Shaping a nanobody interface against a peptidase M15A domain

A surface made largely of loops poses a mixed chemical problem: exposed backbone and charged side chains need polar partners once water is displaced, while the prolines and aromatic rings between them offer nonpolar patches to cover. The site considered here, on a Peptidase M15A C-terminal domain-containing protein, was such a surface, and the binder was a 122-residue nanobody. Every structure and binding outcome below was computed rather than measured.

Target sequence: MKYFSTFEFDSPDSPGSGMKMDLGFLKMLDKAREVADIPFVITSGYRTPQYNDRVGGVDGSAHTRGFAADIACRDSVSRYNIIKSLQVAGFTRIGIASTFIHVDNDPDKPQEVIWVY

Starting nanobody: QWQLVESGGGLVQAGGSLRLSCTASGFTVSSYAVGWYRQTAGNEREWVAFINSRDDIGYADSVKGRFTISRDNAKNTVYLQMNSLKPEDTAVYYCATKAPSEDHPGQWKTYWGQGTPVTVSS

Predicted starting complex, target first:
């Protein structure tokens, strides 16, 4: 990976667990980061099942399978750039919150969707 | 304000030992996972070891059997005892923790120490 280290994706309860991220996902995210040409600050990545339960995550969350990351985002210009760059990289599942963008490539979920939290 | 400060680094000959300390302020080390990481020039930080609030402990394969992580709750400090040091262990060592963010469930913020350099001479 050119722009990320696996530790950025560690589940908070398990330092080193970012090694469980799907390599295909990371490669696509790396491409999106290159296109965007701005830093991506990861605010959620891999989640252990235990951590996912503790934070109220759903069963089968893409985070527990290493298919997802959340990227810090608090302004309109960055939000547009990140979303565009994720789509250019091939992502078809994007969630928008006021302070972050969720992205995943989970093949078991509905494709070509953007949602809001 | 959450802060982590590493200490104990230095120069040591191969086969020697060092003990690193990671002292926390603003939070209780027994309540969160604390990880040790290391970084060599021109490379990404790599995970070394962790201890979490349930006393689970993990090590990277490259250090198993040589490094030991422990915690002293009275001093709010996590230690990394590094034995049988090799030149390949030369790096800047960092400790880190991830705190829940107040922004949204499942979000976190990472706190890093400033790092402590370790040099292992052959």
């Amino acid at each position: 990976m050119k722009y990320f280290s696996t530790f950025e994706f560690d589940s908070p309860d398990s330092p080193g667990s970012g090694m469980k991220m799907d390599l295909g996902f990371l490669k696509m995210l790396d491409k999106a980061r290159e296109v965007a040409d701005i830093p991506f600050v990861i605010t959620s990545g891999y989640r252990t099942p235990q951590y996912n339960d503790r934070v109220g995550g759903v069963d089968g969350s893409a985070h527990t399978r290493g298919f997802a990351a959340d990227i810090a985002c608090r302004d309109s210009v960055s939000r547009y750039n990140i979303i565009k760059s994720l789509q250019v990289a091939g992502f078809t599942r994007i969630g928008i919150a006021s302070t972050f963008i969720h992205v995943d490539n989970d093949p078991d979920k509905p494709q070509e969707v953007i949602w809001v939290y | 304000q959450w802060q982590l400060v590493e200490s104990g680094g230095g120069l040591v000959q191969a086969g020697g030992s060092l003990r690193l300390s990671c002292t926390a302020s603003g939070f209780t080390v027994s309540s969160y996972a604390v990880g040790w990481y290391r970084q060599t020039a021109g490379n990404e930080r790599e995970w070394v070891a962790f201890i979490n609030s349930r006393d689970d402990i993990g090590y990277a394969d490259s250090v198993k059997g040589r490094f030991t992580i422990s915690r002293d709750n009275a001093k709010n400090t996590v230690y990394l005892q590094m034995n049988s040091l090799k030149p390949e262990d030369t790096a800047v060592y960092y400790c880190a923790t991830k705190a829940p963010s107040e922004d949204h469930p499942g979000q976190w913020k990472t706190y890093w120490g400033q790092g402590t350099p370790v040099t292992v001479s052959s």

Numbering runs sequentially along each chain, not by an antibody scheme. Each round was compared with the baseline, the best design up to that point.

Round 1 made W108Y in the binder's CDR3 loop, where Trp108 lay against target Asp10, Pro12, Thr43, Ser44, Gly45 and Tyr51 and paired its backbone with Thr43. Against the starting design, the change likely won on binding, and it became the baseline. Tyr108 kept the pairing, covered less of the target and hydrogen-bonded to the backbone of Glu8 and Gly45. A smaller, more polar ring may have suited this backbone-lined spot.

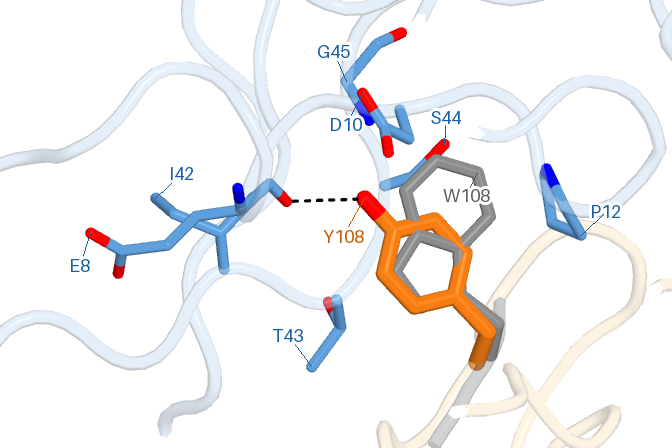
W108Y near target Glu8, Pro12, Thr43 and Gly45, with the old side chain gray, the new one orange and target residues blue. The close-ups each come from a single predicted structure, whose polar contacts are dashed; the text counts only contacts that most of the models share.

Round 2 made P105M in CDR3, where Pro105 only grazed target Val55. Following this change, the nanobody was predicted to bind more weakly, so proline stayed. Met105 reached target Phe100 and Tyr117, but the salt bridge from binder Asp103 to target Arg74 disappeared. Proline's rigidity may have helped position the loop.

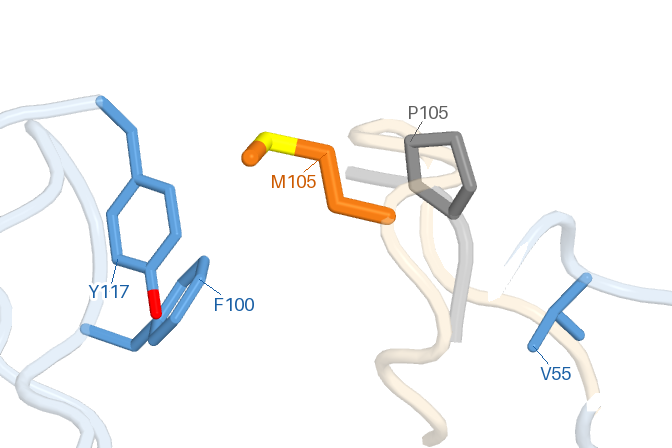
P105M with target Val55, Phe100 and Tyr117.

Round 3 made Q107N in CDR3. Gln107 hydrogen-bonded to target Thr43 and Asp70 and touched Phe100. The modeled complex suggested tighter binding, and the change was carried forward. Asn107 gave up Phe100 but bonded to Asp70 and the Thr43 backbone, while the backbone of binder Gly106 gained a bond to target Tyr51. The shorter amide perhaps let the loop settle closer.

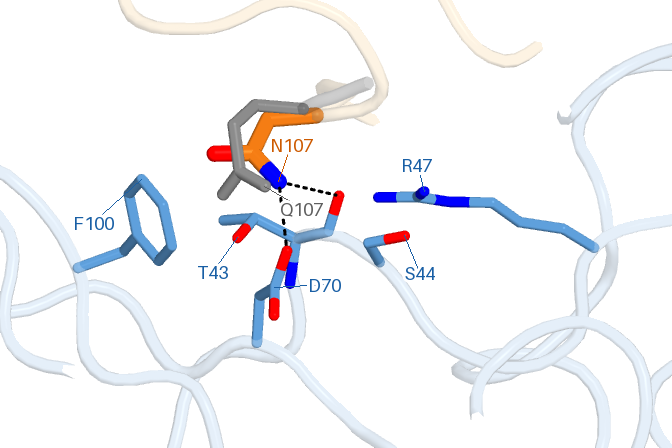
Q107N with target Thr43, Asp70 and Phe100.

Round 4 made the reversal Y108W, removing the tyrosine that bonded to the target backbone at Glu8 and Gly45. The predicted call was reduced binding, and Tyr108 stayed. Tryptophan recovered its broad packing, but those bonds were lost, as was the one from binder Gly106 to target Tyr51. The extra bulk apparently did not repay its cost.

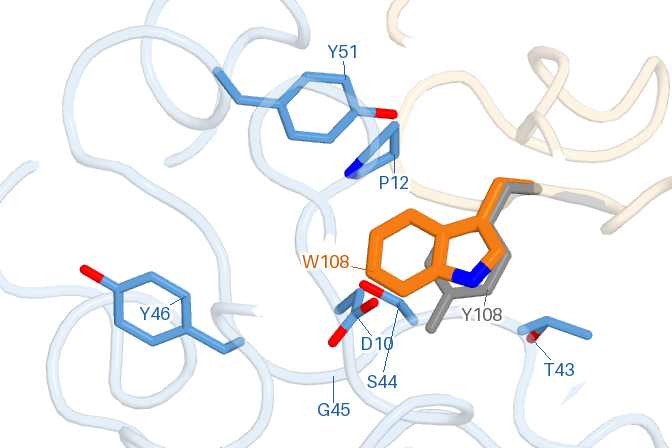
Y108W with target Asp10, Pro12, Thr43 and Tyr51.

Round 5 made F50S in CDR2, where Phe50 rested on target Ser14 and Pro15. The computed consequence was much worse binding, and the baseline stood. The variant could not be placed reliably on the target. Aromatic rings stack well against proline, and serine probably left too little surface to do that job.

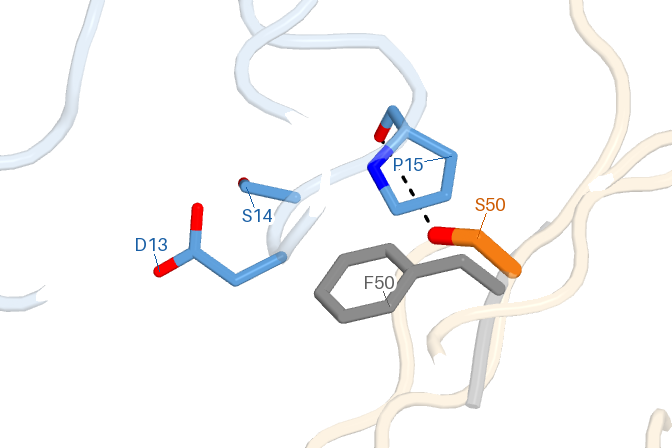
F50S with target Asp13, Ser14 and Pro15.

Round 6 made N107T, replacing the amide that linked target Thr43 and Asp70. Swapping in threonine was expected to leave a far weaker binder, so asparagine remained. No dependable binding arrangement emerged. Threonine is polar too, but its short, branched side chain may have been unable to reach the same partners.

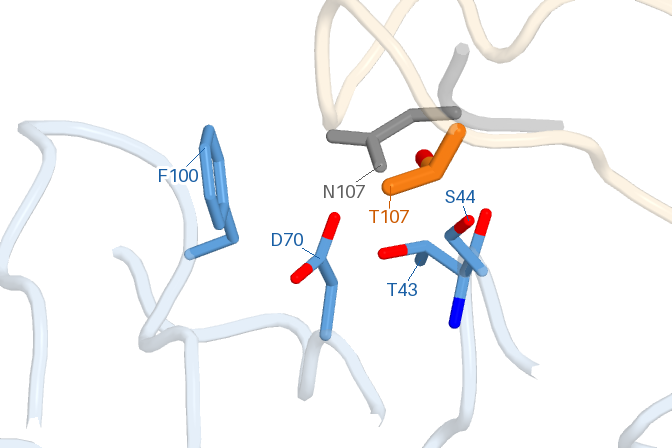
N107T, with the variant laid onto the earlier design's pose, near target Thr43, Ser44 and Asp70.

Round 7 made G35K in CDR1, where Gly35 had only marginal contact with target Pro15. Against the baseline, lysine likely lost heavily on binding and was dropped. The complex had no trustworthy geometry, but a long, charged side chain plausibly found no room where glycine had been.

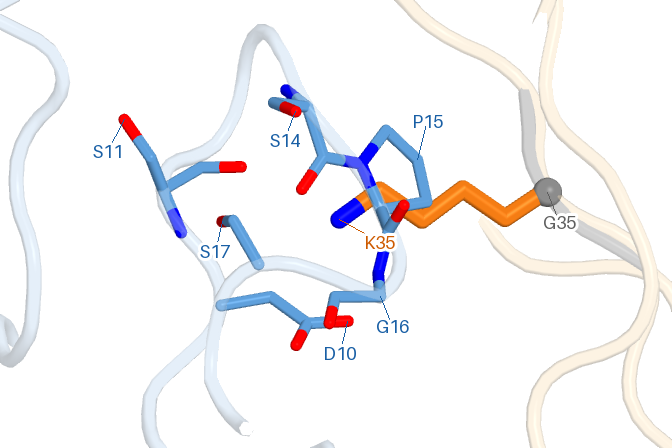
G35K, with the variant laid onto the earlier design's pose, near target Asp10, Ser14, Pro15 and Gly16.

Round 8 made F50W, enlarging the ring that lay on target Ser14 and Pro15. Following this change, predicted binding was far weaker, and Phe50 was retained. The nanobody's placement became uncertain. Taken with the serine result, this suggested a space with both an upper and a lower size limit.

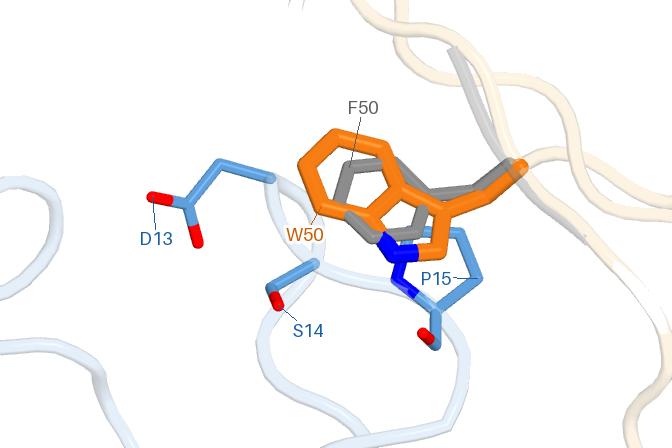
F50W with target Asp13, Ser14 and Pro15.

Round 9 made V34I in CDR1, where Val34 scarcely reached target Pro15. The model suggested looser binding, so valine stayed. Ile34 was just as peripheral, and the contacts did not explain the loss.

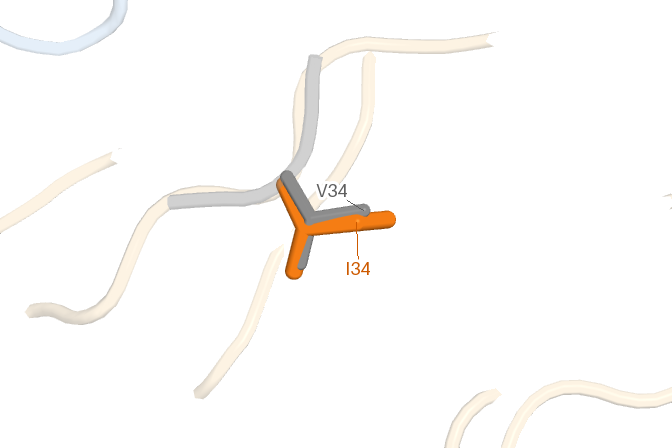
V34I, with no target residue close enough to be drawn.

Round 10 made A33L in CDR1, where Ala33 sat against target Asp13 and Pro15. The prediction was sharply reduced binding, and alanine was kept. Leucine touched the same residues, and binder Tyr108 gained a bond to the target's Asp10 backbone. However, binder Trp47 and Asn52 lost their bonds to the target backbone at Pro15 and Asp13, respectively, and Trp47 left Gly16. The larger side chain probably wedged this target loop away.

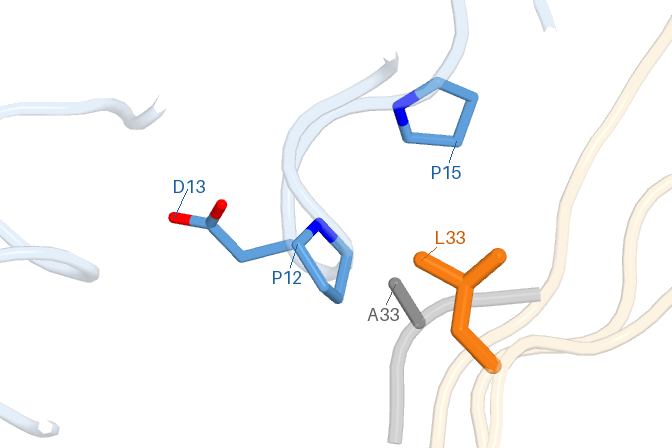
A33L with target Pro12, Asp13 and Pro15.

Round 11 made G106W in CDR3, where the Gly106 backbone hydrogen-bonded to target Ser44 and Tyr51. The modeled result was that binding worsened, so glycine remained. Trp106 lay against target Arg47, Val55 and Phe100 and bonded to Asp70, but the original backbone bonds were gone. A close backbone approach seemed to be worth more than added packing.

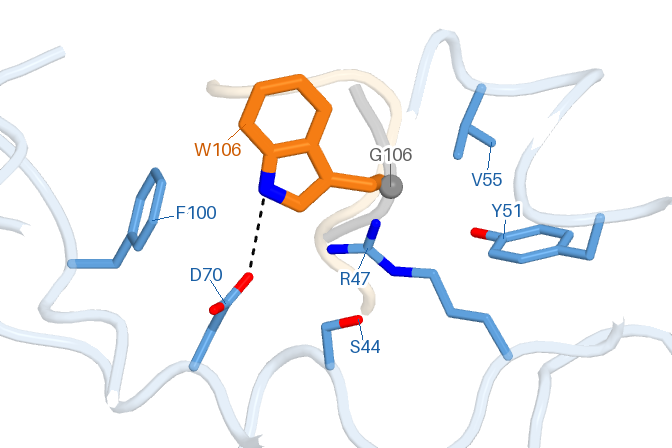
G106W with target Arg47, Val55, Asp70 and Phe100.

Round 12 made N107Y at the asparagine bonded to target Thr43 and Asp70. Swapping in tyrosine gave a much weaker predicted binder, which was set aside. Tyr107 touched only Thr43. Binder Lys98 switched its hydrogen bond from the backbone of target Phe7 to that of Asp10, binder Arg45 left Phe7, and binder Asp103 lost target Arg74. Such scattered effects suggested that the ring had shifted the whole nanobody.

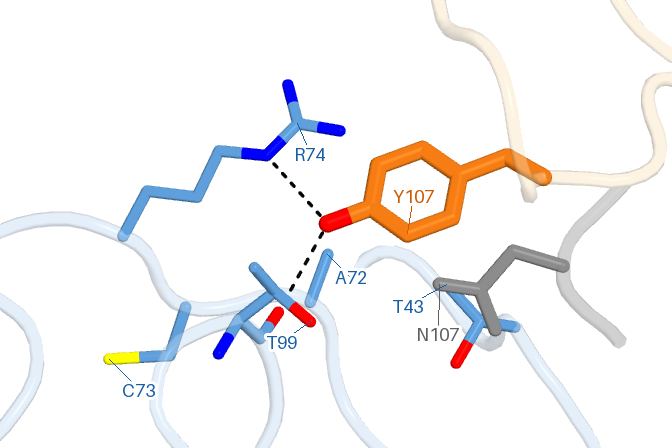
N107Y, with the old binder laid onto the new pose, near target Thr43, Ala72 and Arg74.

Round 13 made N52R in CDR2, where Asn52 hydrogen-bonded to the backbone of target Asp13. Against the baseline, arginine likely lost on binding by a wide margin and was not kept. No reliable complex was obtained. Although a positive charge near an aspartate might look attractive, arginine was probably too long to reproduce the close backbone bond.

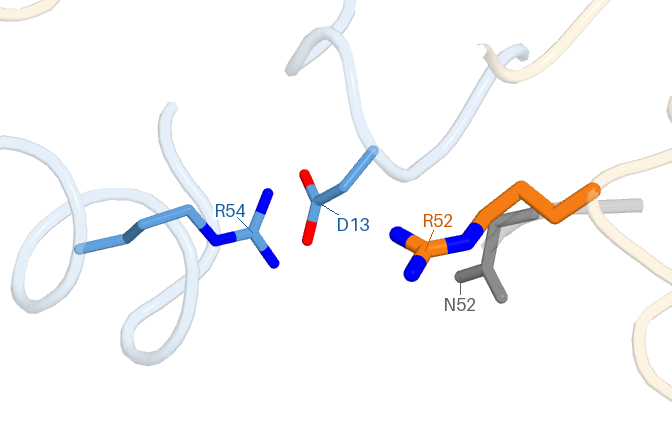
N52R with target Asp13 and Arg54.

Round 14 made Y108H. Tyr108 lay against target Pro12, Thr43 and Ser44 and bonded to the backbone of Glu8 and Gly45. Following this change, the nanobody was predicted to bind more strongly, and His108 entered the baseline. It gave up those tyrosine bonds, kept the packing and backbone pairing, and added a side-chain bond to the Thr43 backbone. Across tryptophan, tyrosine and histidine, compact fit seemed to matter more than any particular side-chain bond.

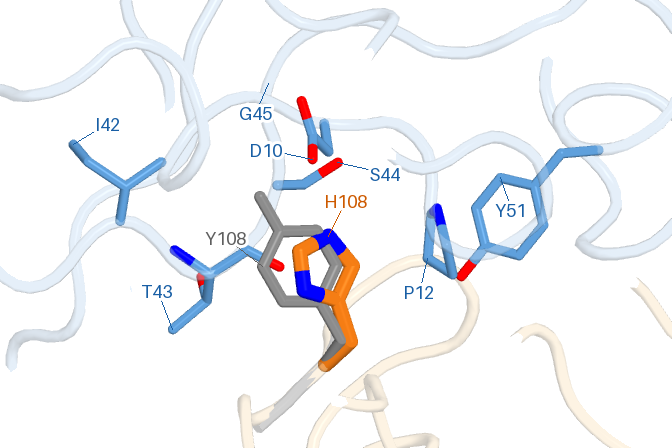
Y108H with target Pro12, Thr43, Ser44 and Gly45.

Round 15 made F50M, replacing the ring on target Ser14 and Pro15 with a flexible chain. The modeled complex pointed to looser binding, and Phe50 stayed. Met50 contacted only Pro15, suggesting that nonpolar character alone could not substitute for a flat aromatic face.

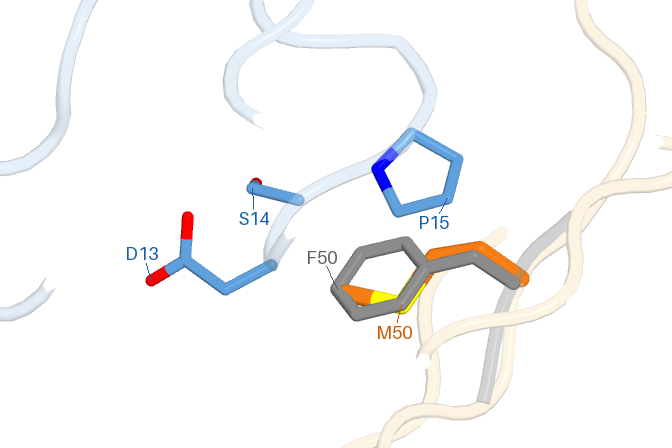
F50M with target Asp13, Ser14 and Pro15.

Round 16 repeated F50W, now alongside His108, with Phe50 still resting on target Ser14 and Pro15. The predicted call was greatly reduced binding, leaving the baseline unchanged. Again the variant had no credible placement, consistent with a local size limit that the CDR3 change did not relieve.

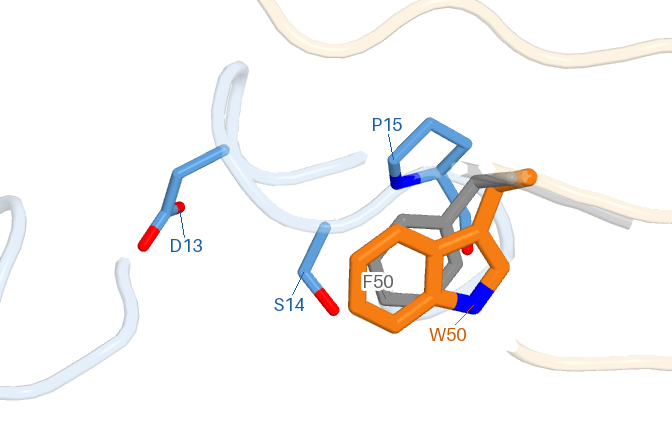
F50W in the His108 design, with target Asp13, Ser14 and Pro15.

Round 17 combined R54D in CDR2 with K98R in CDR3. The binder's Arg54 sat near the target's identically numbered Arg54, bringing positive charges together. Binder Lys98 touched target Asp10 and Pro12 and bonded to the Phe7 backbone. The computed consequence was improved binding, and both changes were carried forward.

Asp54 formed a salt bridge with target Arg54, while Arg98 kept lysine's contacts and added a salt bridge to Asp10. Binder Glu44 lost a bond to the target's Thr6 backbone, and His108 lost contact with target Ser44. Better charge pairing was the likely reason for the gain, but neither change was tested alone.

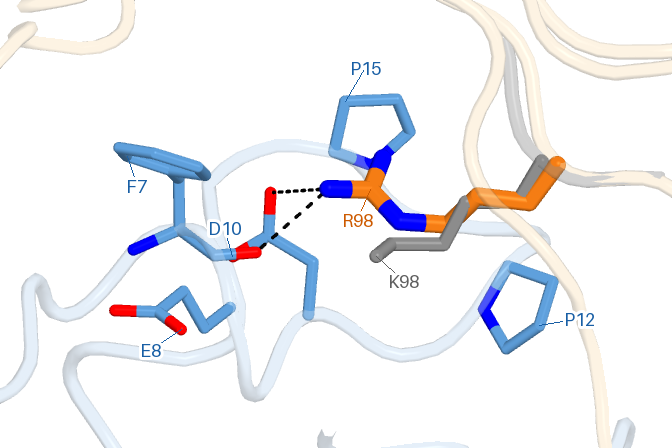
K98R with target Phe7, Asp10 and Pro12.

Round 18 tried N107Y on this baseline, where Asn107 bonded to target Thr43 and lay against Asp70. Swapping in tyrosine was expected to leave a far weaker binder, so Asn107 stayed. Tyr107 touched target Val41 and Thr43, and binder His104 reached target Ala72. However, binder Glu44 and Arg45 lost their packing against target Ser5 and Phe7, and Arg98 lost its salt bridge. Bulk here again appeared to disturb distant contacts.

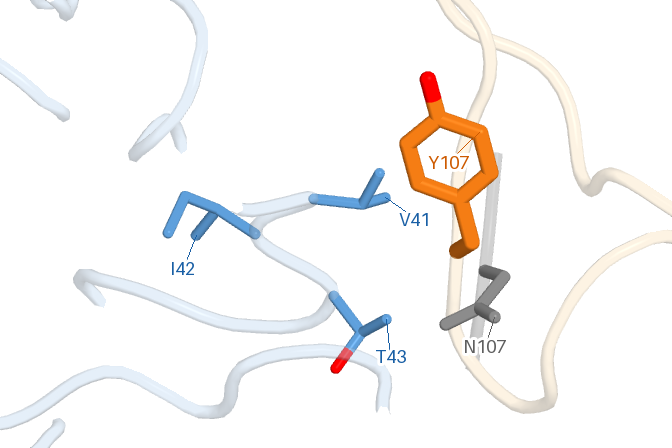
N107Y, with the old binder laid onto the new pose, near target Val41, Ile42 and Thr43.

Round 19 made F50Y, with Phe50 now contacting only target Pro15. Against the baseline, the change likely tied on binding, and phenylalanine was retained. Tyr50 covered Ser14 and Pro15, suggesting that the shared six-membered ring did the work and the hydroxyl was tolerated.

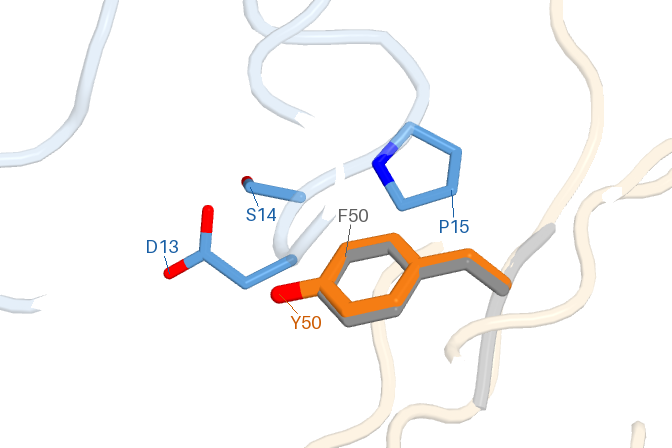
F50Y with target Asp13, Ser14 and Pro15.

The best design overall was that of round 17, which differed from the start by R54D, K98R, Q107N and W108H. Its predicted binding was far better than the starting design's, and its interface was modeled with confidence.

Final nanobody: QWQLVESGGGLVQAGGSLRLSCTASGFTVSSYAVGWYRQTAGNEREWVAFINSDDDIGYADSVKGRFTISRDNAKNTVYLQMNSLKPEDTAVYYCATRAPSEDHPGNHKTYWGQGTPVTVSS

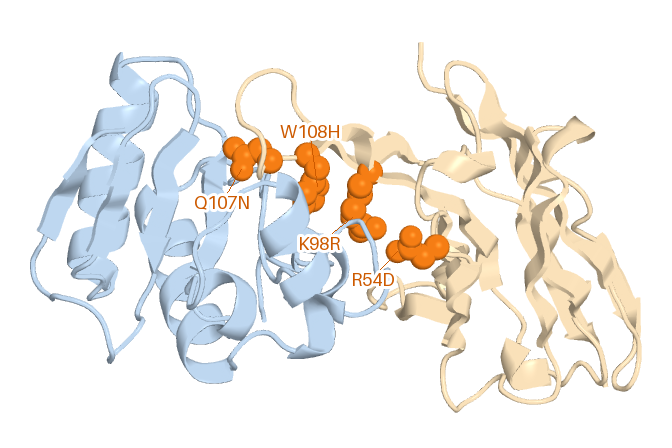
The whole final complex, with the target pale blue, the binder pale orange and side chains that differ from the start as orange spheres.

Around the target loop from Asp13 to Gly16, the predictions favored a closely sized fit: small binder residues at 33 and 35, valine over isoleucine at 34, phenylalanine or tyrosine at 50, and Asn52 and Trp47 bonding to the target backbone. The binder's framework residues Tyr37, Arg45 and Trp112 surrounded target Phe7, although these, like Trp47, were never varied.

In CDR3, the predictions favored Pro105 and Gly106, a short amide at 107 and a compact polar ring at 108, with the last two engaging target Thr43. They also favored complementary charges, with binder Asp54 and Arg98, assessed together, facing target Arg54 and Asp10, and binder Asp103 facing target Arg74. The main things to avoid were losing the six-membered ring at 50 or enlarging it to tryptophan, putting threonine at 107, and adding bulk at 33, 35, 52 or 105 through 108, even where a larger side chain touched more of the target.